# Designing a minibinder against Sjögren's syndrome/scleroderma autoantigen 1

The target is Sjögren's syndrome/scleroderma autoantigen 1 from the TACK group of archaea.

Target sequence: MSELLRTGAVMLSATCPDCKVPLFKLRSGEIICPSCDRRVVFAADEQEAKRVVTEQTVISEAESVVLEKISELTKLIKESSSEESYLLAKQLLRWLSIAEKIKKIQELSGKESQ

Starting binder: QEESDKLKFKFFERLFLRLLRAIKRILKGLHRHHHRHSRRRRRELMELMEEMQRKNPDSKYTNILLEVAKVLMSVLD

Folding the sequences together gives this model.
């Protein structure tokens, strides 16, 4: 908490629904929970809220598919020979890179709602 | 105004990105057959796993990434 204040973050009156601690607004405009390190998105009005929910639903569905592929590849790696593991690790790296891009899109979507 | 609280469930897990990058670094090292810093990378990965589990217990993302990390650590041995 004190470290966030040193970076110029502003403590908000709103709290994290899971952790019940105050949320902090960073200089970037991001709102985070310092306990769980989750990003929180607020909507200014009902129309923006509906748009953000719709966008997040589509993105979350894509993320779920990607995470399932990562899980499948991990199981295959655990059961495979060393040569098969090499090829599977290459595929796993590509899917992890896709997961990273999805998370970055989720981050940008929150910034655009500002 | 009440609608903004409904959007809080769209949390963005910043630790997810850090753990994911740590996993990718290890995988890239395996590709290039460079294992010189495997103890350091293993330690860094373990620290991120513990932090993720502490802050996001029982999340679907935590369980998946923890399994990936465990498999990679067994390969490093």
């Amino acid at each position: 908490m004190s470290e966030l204040l040193r970076t110029g973050a502003v403590m908000l009156s709103a709290t994290c629904p899971d952790c019940k601690v105050p949320l902090f607004k960073l200089r970037s405009g991001e709102i985070i929970c310092p306990s769980c390190d989750r990003r929180v998105v607020f909507a200014a009005d009902e129309q923006e809220a509906k748009r953000v929910v719709t966008e997040q639903t589509v993105i979350s569905e894509a993320e779920s598919v990607v995470l399932e592929k990562i899980s499948e590849l991990t199981k295959l790696i655990k059961e495979s020979s060393s040569e098969e593991s090499y090829l599977l690790a290459k595929q796993l790296l590509r899917w992890l890179s896709i997961a990273e891009k999805i998370k970055k899109i989720q981050e940008l979507s929150g910034k655009e709602s500002q | 105004q009440e609608e903004s609280d409904k959007l809080k469930f769209k949390f963005f897990e910043r630790l997810f990105l850090r753990l994911l990058r740590a996993i990718k670094r290890i995988l890239k090292g395996l590709h290039r057959h460079h294992h010189r810093h495997s103890r350091r990378r293993r330690r860094e990965l373990m620290e991120l796993m513990e932090e993720m589990q502490r802050k996001n217990p029982d999340s679907k993302y935590t369980n998946i990434l923890l399994e990936v990390a465990k498999v990679l650590m067994s390969v490093l041995d």

All structures and binding changes here are computed by a model that evaluates predicted interfaces; none is measured.

## Round 1: K8->R and F11->I

Together, K8->R and F11->I are predicted to weaken binding. The binder's F11, on helix 1, rests against target P17, R38 and V40, while its K8 only grazes the target. The smaller isoleucine may fill that spot less well, but the variant has no reliable pose to confirm this. The starting design remains the parent.

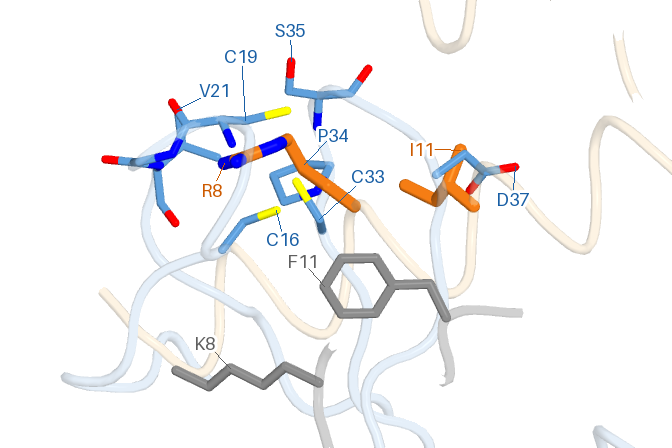
K8->R and F11->I near target C16, C19, C33 and D37, with old side chains gray, new ones orange and target residues blue. Dashes in these pictures mark polar contacts in a single prediction; a bond that most other predictions lack is treated as absent in the text.

## Round 2: E13->A and L17->I

Predicted affinity is higher with E13->A and L17->I. Binder position 13 gives up a salt bridge with target R38 and, as the pose shifts, lies against target K103 and E107. Position 17 moves from target E100 and K103 to K103 and K104. A small, neutral alanine may let helix 1 settle beside E107, which would repel a glutamate. This variant becomes the parent.

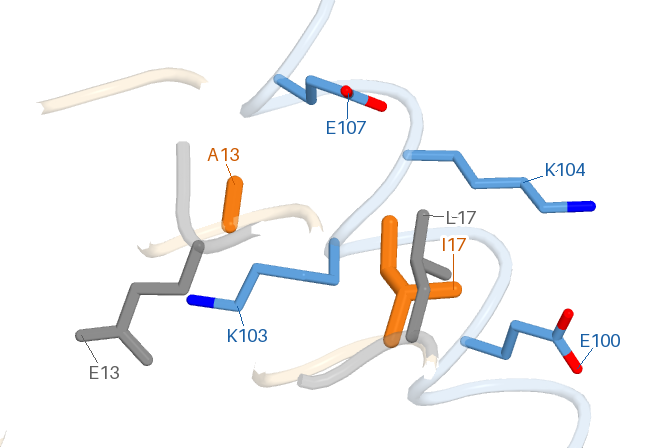
E13->A and L17->I with target E100, K103, K104 and E107.

## Round 3: F16->L and Y61->H

The pair F16->L and Y61->H is predicted to diminish binding sharply. In the parent, F16 contacts target K103, and Y61, on helix 3, covers target E63 and L67. Both substitutions shrink a large aromatic side chain, plausibly costing buried surface, although the variant cannot be placed with confidence. Neither is kept.

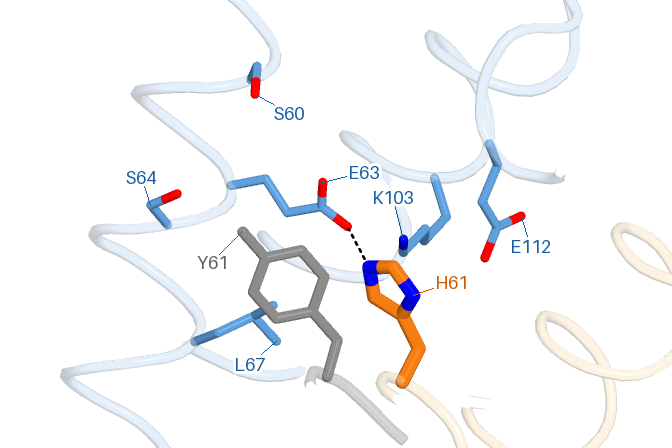
Y61->H beside target E63, S64 and L67.

## Round 4: E2->D, A13->G, K24->R and L30->I

With E2->D, A13->G, K24->R and L30->I, predicted affinity is much lower. Binder E2 and L30 have no stable contacts, A13 meets target K103 and E107, and K24 reaches target L93, L96, S97 and E100. Glycine removes A13's methyl group and tends to destabilize helices, making it a suspect, but no dependable pose emerges. The parent stands.

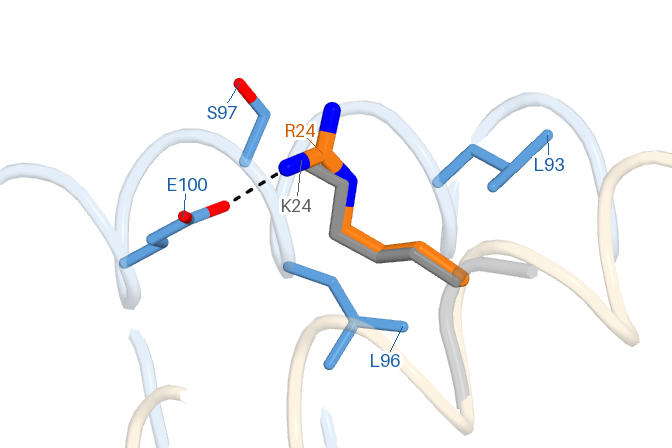
K24->R beside target L93, L96, S97 and E100.

## Round 5: K6->R and L20->N

K6->R and L20->N are predicted to boost binding. Binder L20 lies against target A99 and E100; in a shifted pose, N20 touches L93 and L96 and hydrogen-bonds to E100 and the L96 backbone. An amide can thus supply polar bonds that leucine cannot. Position 6, previously free, now meets target K111 despite their like charges. Both substitutions carry forward.

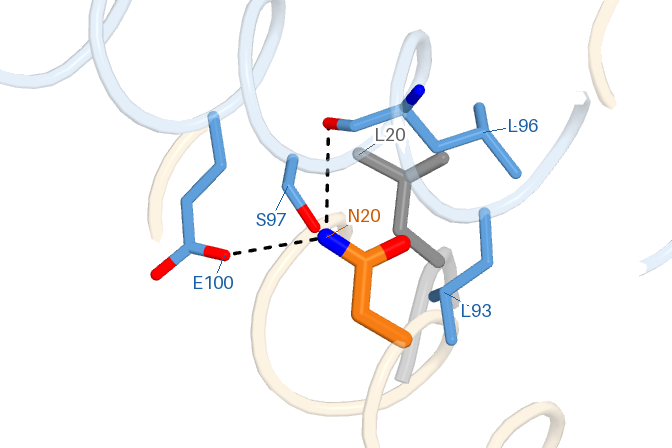
L20->N among target L93, L96, S97 and E100.

## Round 6: Q1->L, E2->Y, I64->M and E67->D

Combining Q1->L, E2->Y, I64->M and E67->D lowers predicted affinity. The binder's first two residues barely engage the target, and M64 meets target L67 and I70 just as I64 does. The clearest loss is binder E67's salt bridge with target K78, which the shorter aspartate probably cannot reach. The parent is retained.

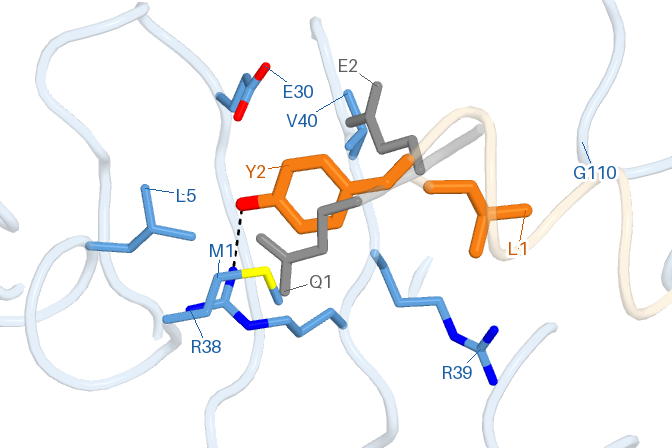
Q1->L and E2->Y near target E30, R38, R39 and V40.

## Round 7: K10->P and R14->K

Binding is predicted to weaken with K10->P and R14->K. Binder position 10 still contacts target E107, while position 14 loses a glancing contact with it. These small changes explain little, but proline lacks a backbone NH and may disturb helix 1. Both are dropped.

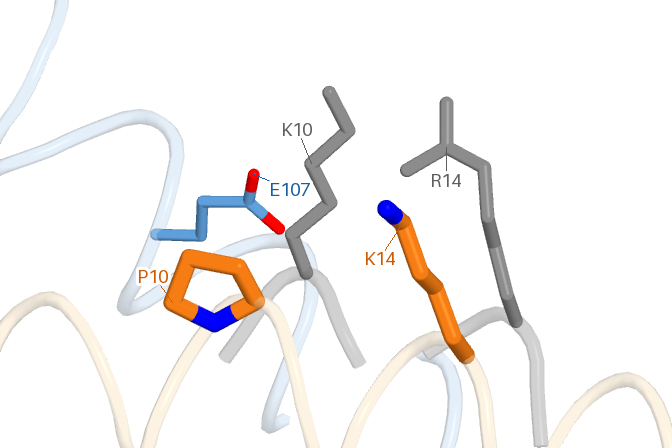
K10->P and R14->K beside target E107.

## Round 8: A13->M, I17->V and I64->V

Predicted affinity falls steeply with A13->M, I17->V and I64->V. Binder M13 adds target E100 to its K103 contact, V17 only brushes E100 where I17 packs against it, and V64 keeps target L67 and I70. Added bulk at 13 and reduced bulk at 17 may seat helix 1 less well. The parent is unchanged.

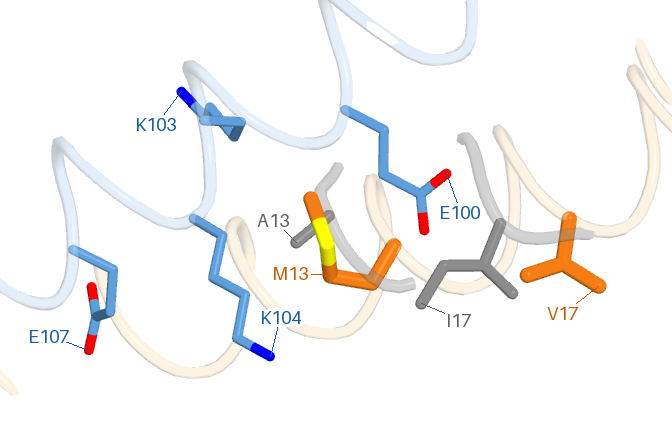
A13->M and I17->V with target E100, K103, K104 and E107.

## Round 9: K10->R, K24->R, H31->I and M46->R

The set K10->R, K24->R, H31->I and M46->R is predicted to strengthen binding, and the pose shifts. Binder H31 touches only target Y86, whereas I31 lies against A89, K90 and L93, a largely nonpolar surface suited to isoleucine. This parent's K24 meets only target L93; R24 adds L96, a hydrogen bond to S97 and a salt bridge with E100. Binder R10 loosens its contact with target E107, and position 46 stays out of the interface. All four enter the new parent, so their presence of K24->R in round 4 need not explain that loss.

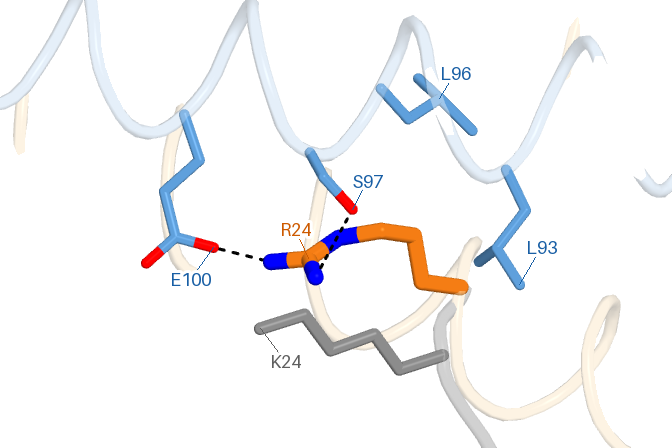
K24->R with target L93, L96, S97 and E100.

## Round 10: R24->W, L30->M and V68->S

R24->W, L30->M and V68->S greatly diminish predicted binding. Binder W24 retains only target L93, losing the bonds to S97 and E100; an uncharged ring cannot replace a salt bridge. As the pose shifts, position 68 moves from target T74 to L92, a poor partner for polar serine. Position 30 remains uninvolved. The parent holds.

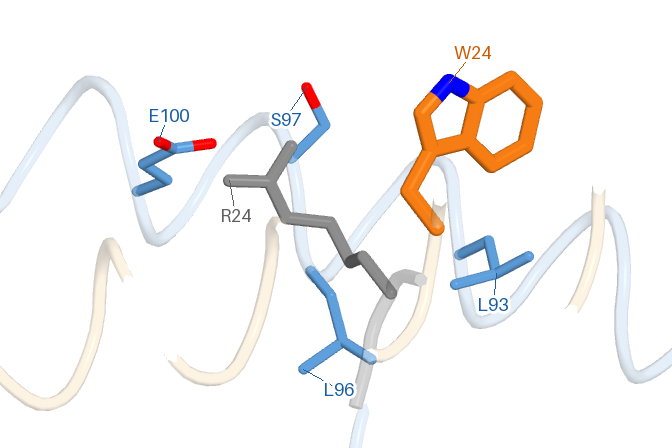
R24->W facing target L93, L96, S97 and E100.

## Round 11: N20->S, L27->F and H33->F

Predicted affinity is far lower for N20->S, L27->F and H33->F. The shorter S20 loses the hydrogen bond to target L96's backbone, and binder R24 loses its bond to S97. Binder F27 meets the same target A89, L92 and L93 as leucine, though its ring might crowd them, while F33 just grazes Y86. None carries forward.

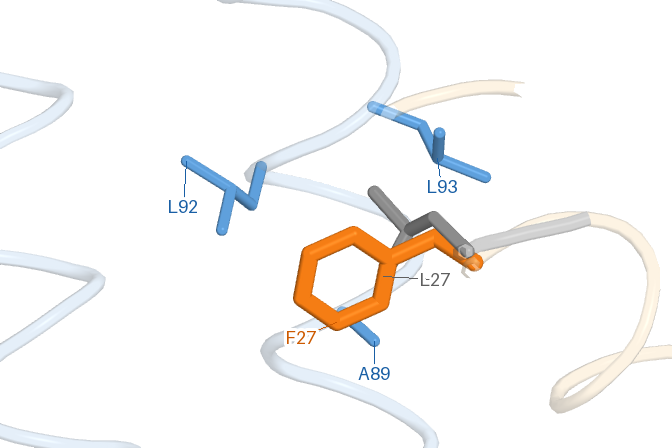
L27->F against target A89, L92 and L93.

## Round 12: F9->A, M52->A and V75->L

F9->A, M52->A and V75->L raise predicted affinity. Binder F9 lies along target Q106, E107, G110, K111 and E112, and alanine gives up all of that. Position 52 stays clear of the target, and L75 lightly touches target I77. The contacts do not explain the gain, though a phenyl ring may be ill suited to so polar a stretch. This becomes the parent.

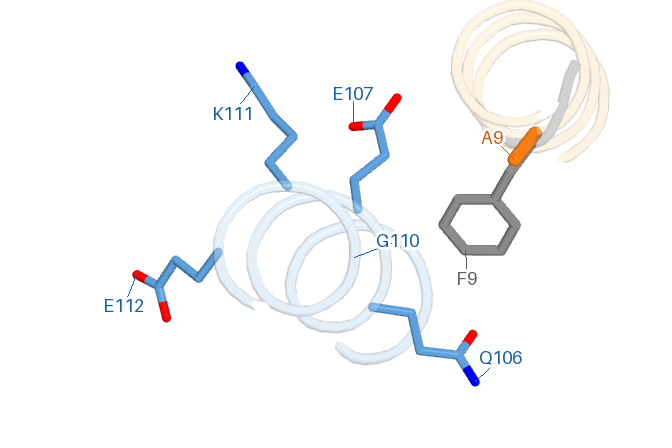
F9->A near target Q106, E107, G110, K111 and E112.

## Round 13: K28->R and L30->I

K28->R and L30->I leave predicted affinity essentially unchanged. Either long, basic side chain at binder position 28 rests on target L93, and position 30 makes no lasting contact. Binder R24's hydrogen bond to target S97 disappears at no evident cost. The parent stays.

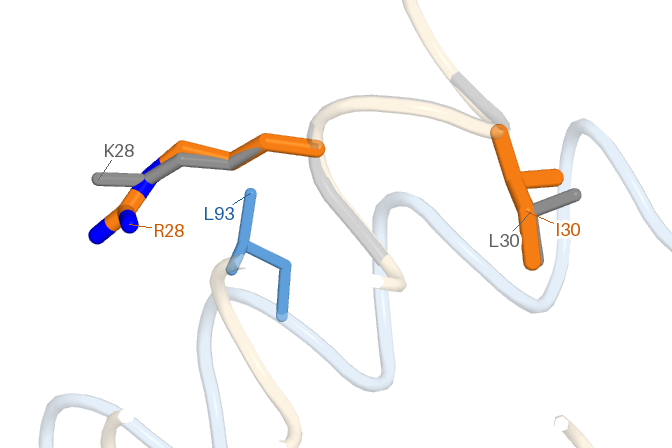
K28->R and L30->I near target L93.

## Round 14: R14->W, I17->R, L27->E and I31->R

Together, R14->W, I17->R, L27->E and I31->R are predicted to weaken binding severely. The pose shifts: binder E27 abandons target A89, L92 and L93 for Y86 and K90, and R31 keeps only Y86. Charged groups probably suit this hydrophobic patch poorly. Binder W14 loses a salt bridge with target E107, while R17 gains one with E100 but sits near the positive K104. All four are discarded.

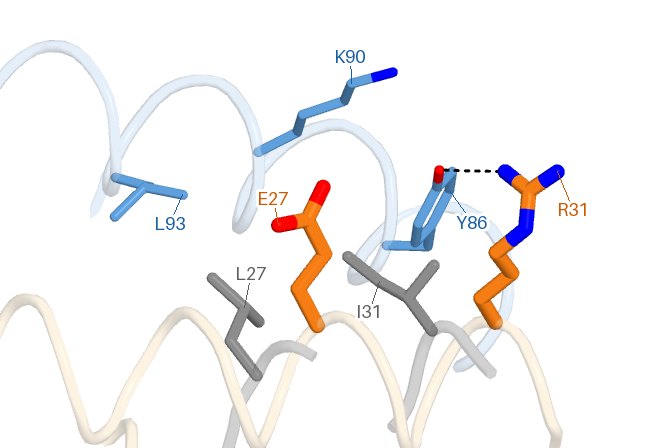
L27->E and I31->R with target Y86, K90 and L93.

## Round 15: R6->K and R24->K

Predicted binding is about the same with R6->K and R24->K. Binder position 6 trades target Q114 for a faint contact with G110. Lysine at 24 reproduces all of arginine's contacts, including those with target S97 and E100. Either basic residue seems to serve, which suggests that round 9's gain involved its other substitutions. The parent is kept.

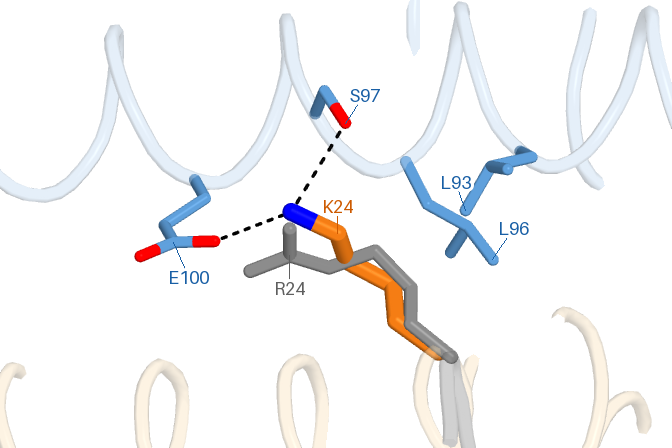
R24->K alongside target L93, L96, S97 and E100.

## Round 16: R21->D, R24->H and K28->G

A large drop in predicted affinity follows R21->D, R24->H and K28->G. Target E100 loses its salt bridges with both binder arginines and instead faces the negative D21, a likely source of repulsion. Binder H24 keeps target L93 and a hydrogen bond to S97, while G28 scarcely reaches L93. The parent remains.

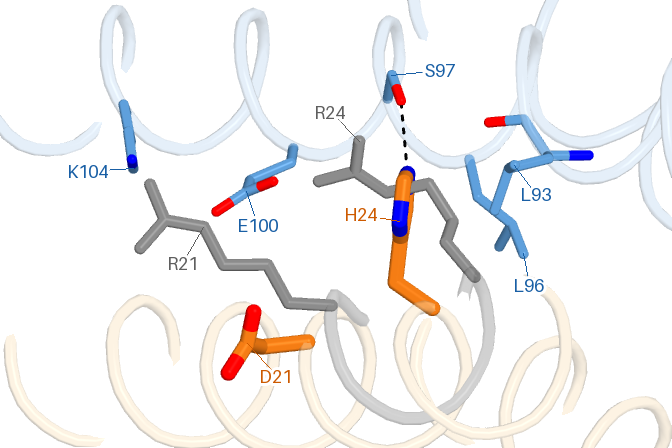
R21->D and R24->H near target L93, S97, E100 and K104.

## Round 17: R6->D, R24->A, Y61->F and E67->L

R6->D, R24->A, Y61->F and E67->L are predicted to diminish binding. Binder A24 keeps only a trace of contact with target L93, forfeiting L96, S97 and E100, which is probably the main cost. Binder F61 covers target E63 and L67 as tyrosine does, while positions 6 and 67 lose only peripheral contacts. These substitutions are not adopted.

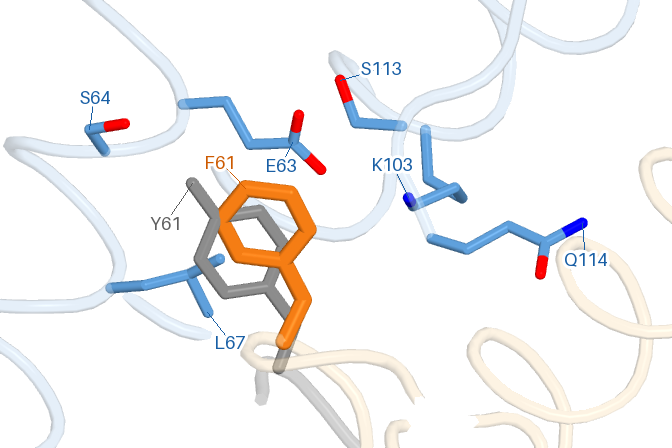
Y61->F beside target E63, S64 and L67.

## The final design

The round 12 variant is the best overall, with a confidently modelled interface and much higher predicted affinity than the starting binder. It carries K6->R, F9->A, K10->R, E13->A, L17->I, L20->N, K24->R, H31->I, M46->R, M52->A and V75->L.

Final binder: QEESDRLKARFFARLFIRLNRAIRRILKGLIRHHHRHSRRRRRELRELMEEAQRKNPDSKYTNILLEVAKVLMSLLD

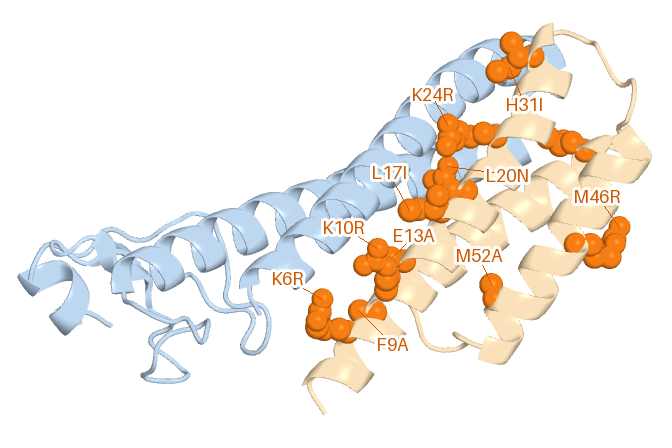
The final complex, with the target pale blue, the binder pale orange and side chains that differ from the start as orange spheres.

## What this target wants

The predictions favor a binder whose helix 1 runs along the target from Y86 to E107. Because substitutions always come in groups, the preferences at individual positions are inferences.

At one end, aliphatic binder residues L27 and I31 cover the patch around target A89, L92 and L93. In the middle, binder N20 bonds to target L96's backbone, and arginine or lysine at 24 reaches target S97 and E100, with binder R21 also pairing with E100. Farther along, the predictions favor a small A13, an aromatic F16 and I17 around target K103, with binder R14 meeting target E107. On helix 3, binder Y61, I64, V68 and V71 supply mostly nonpolar contact along target E63 to K78.

The predictions disfavor charges at binder positions 27 and 31, an acid at 21, loss of the long basic side chain at 24, shrinking positions 16, 20 or 61 substantially, and glycine or proline within helix 1. More contact is not always favored: the best design does without F9's ring.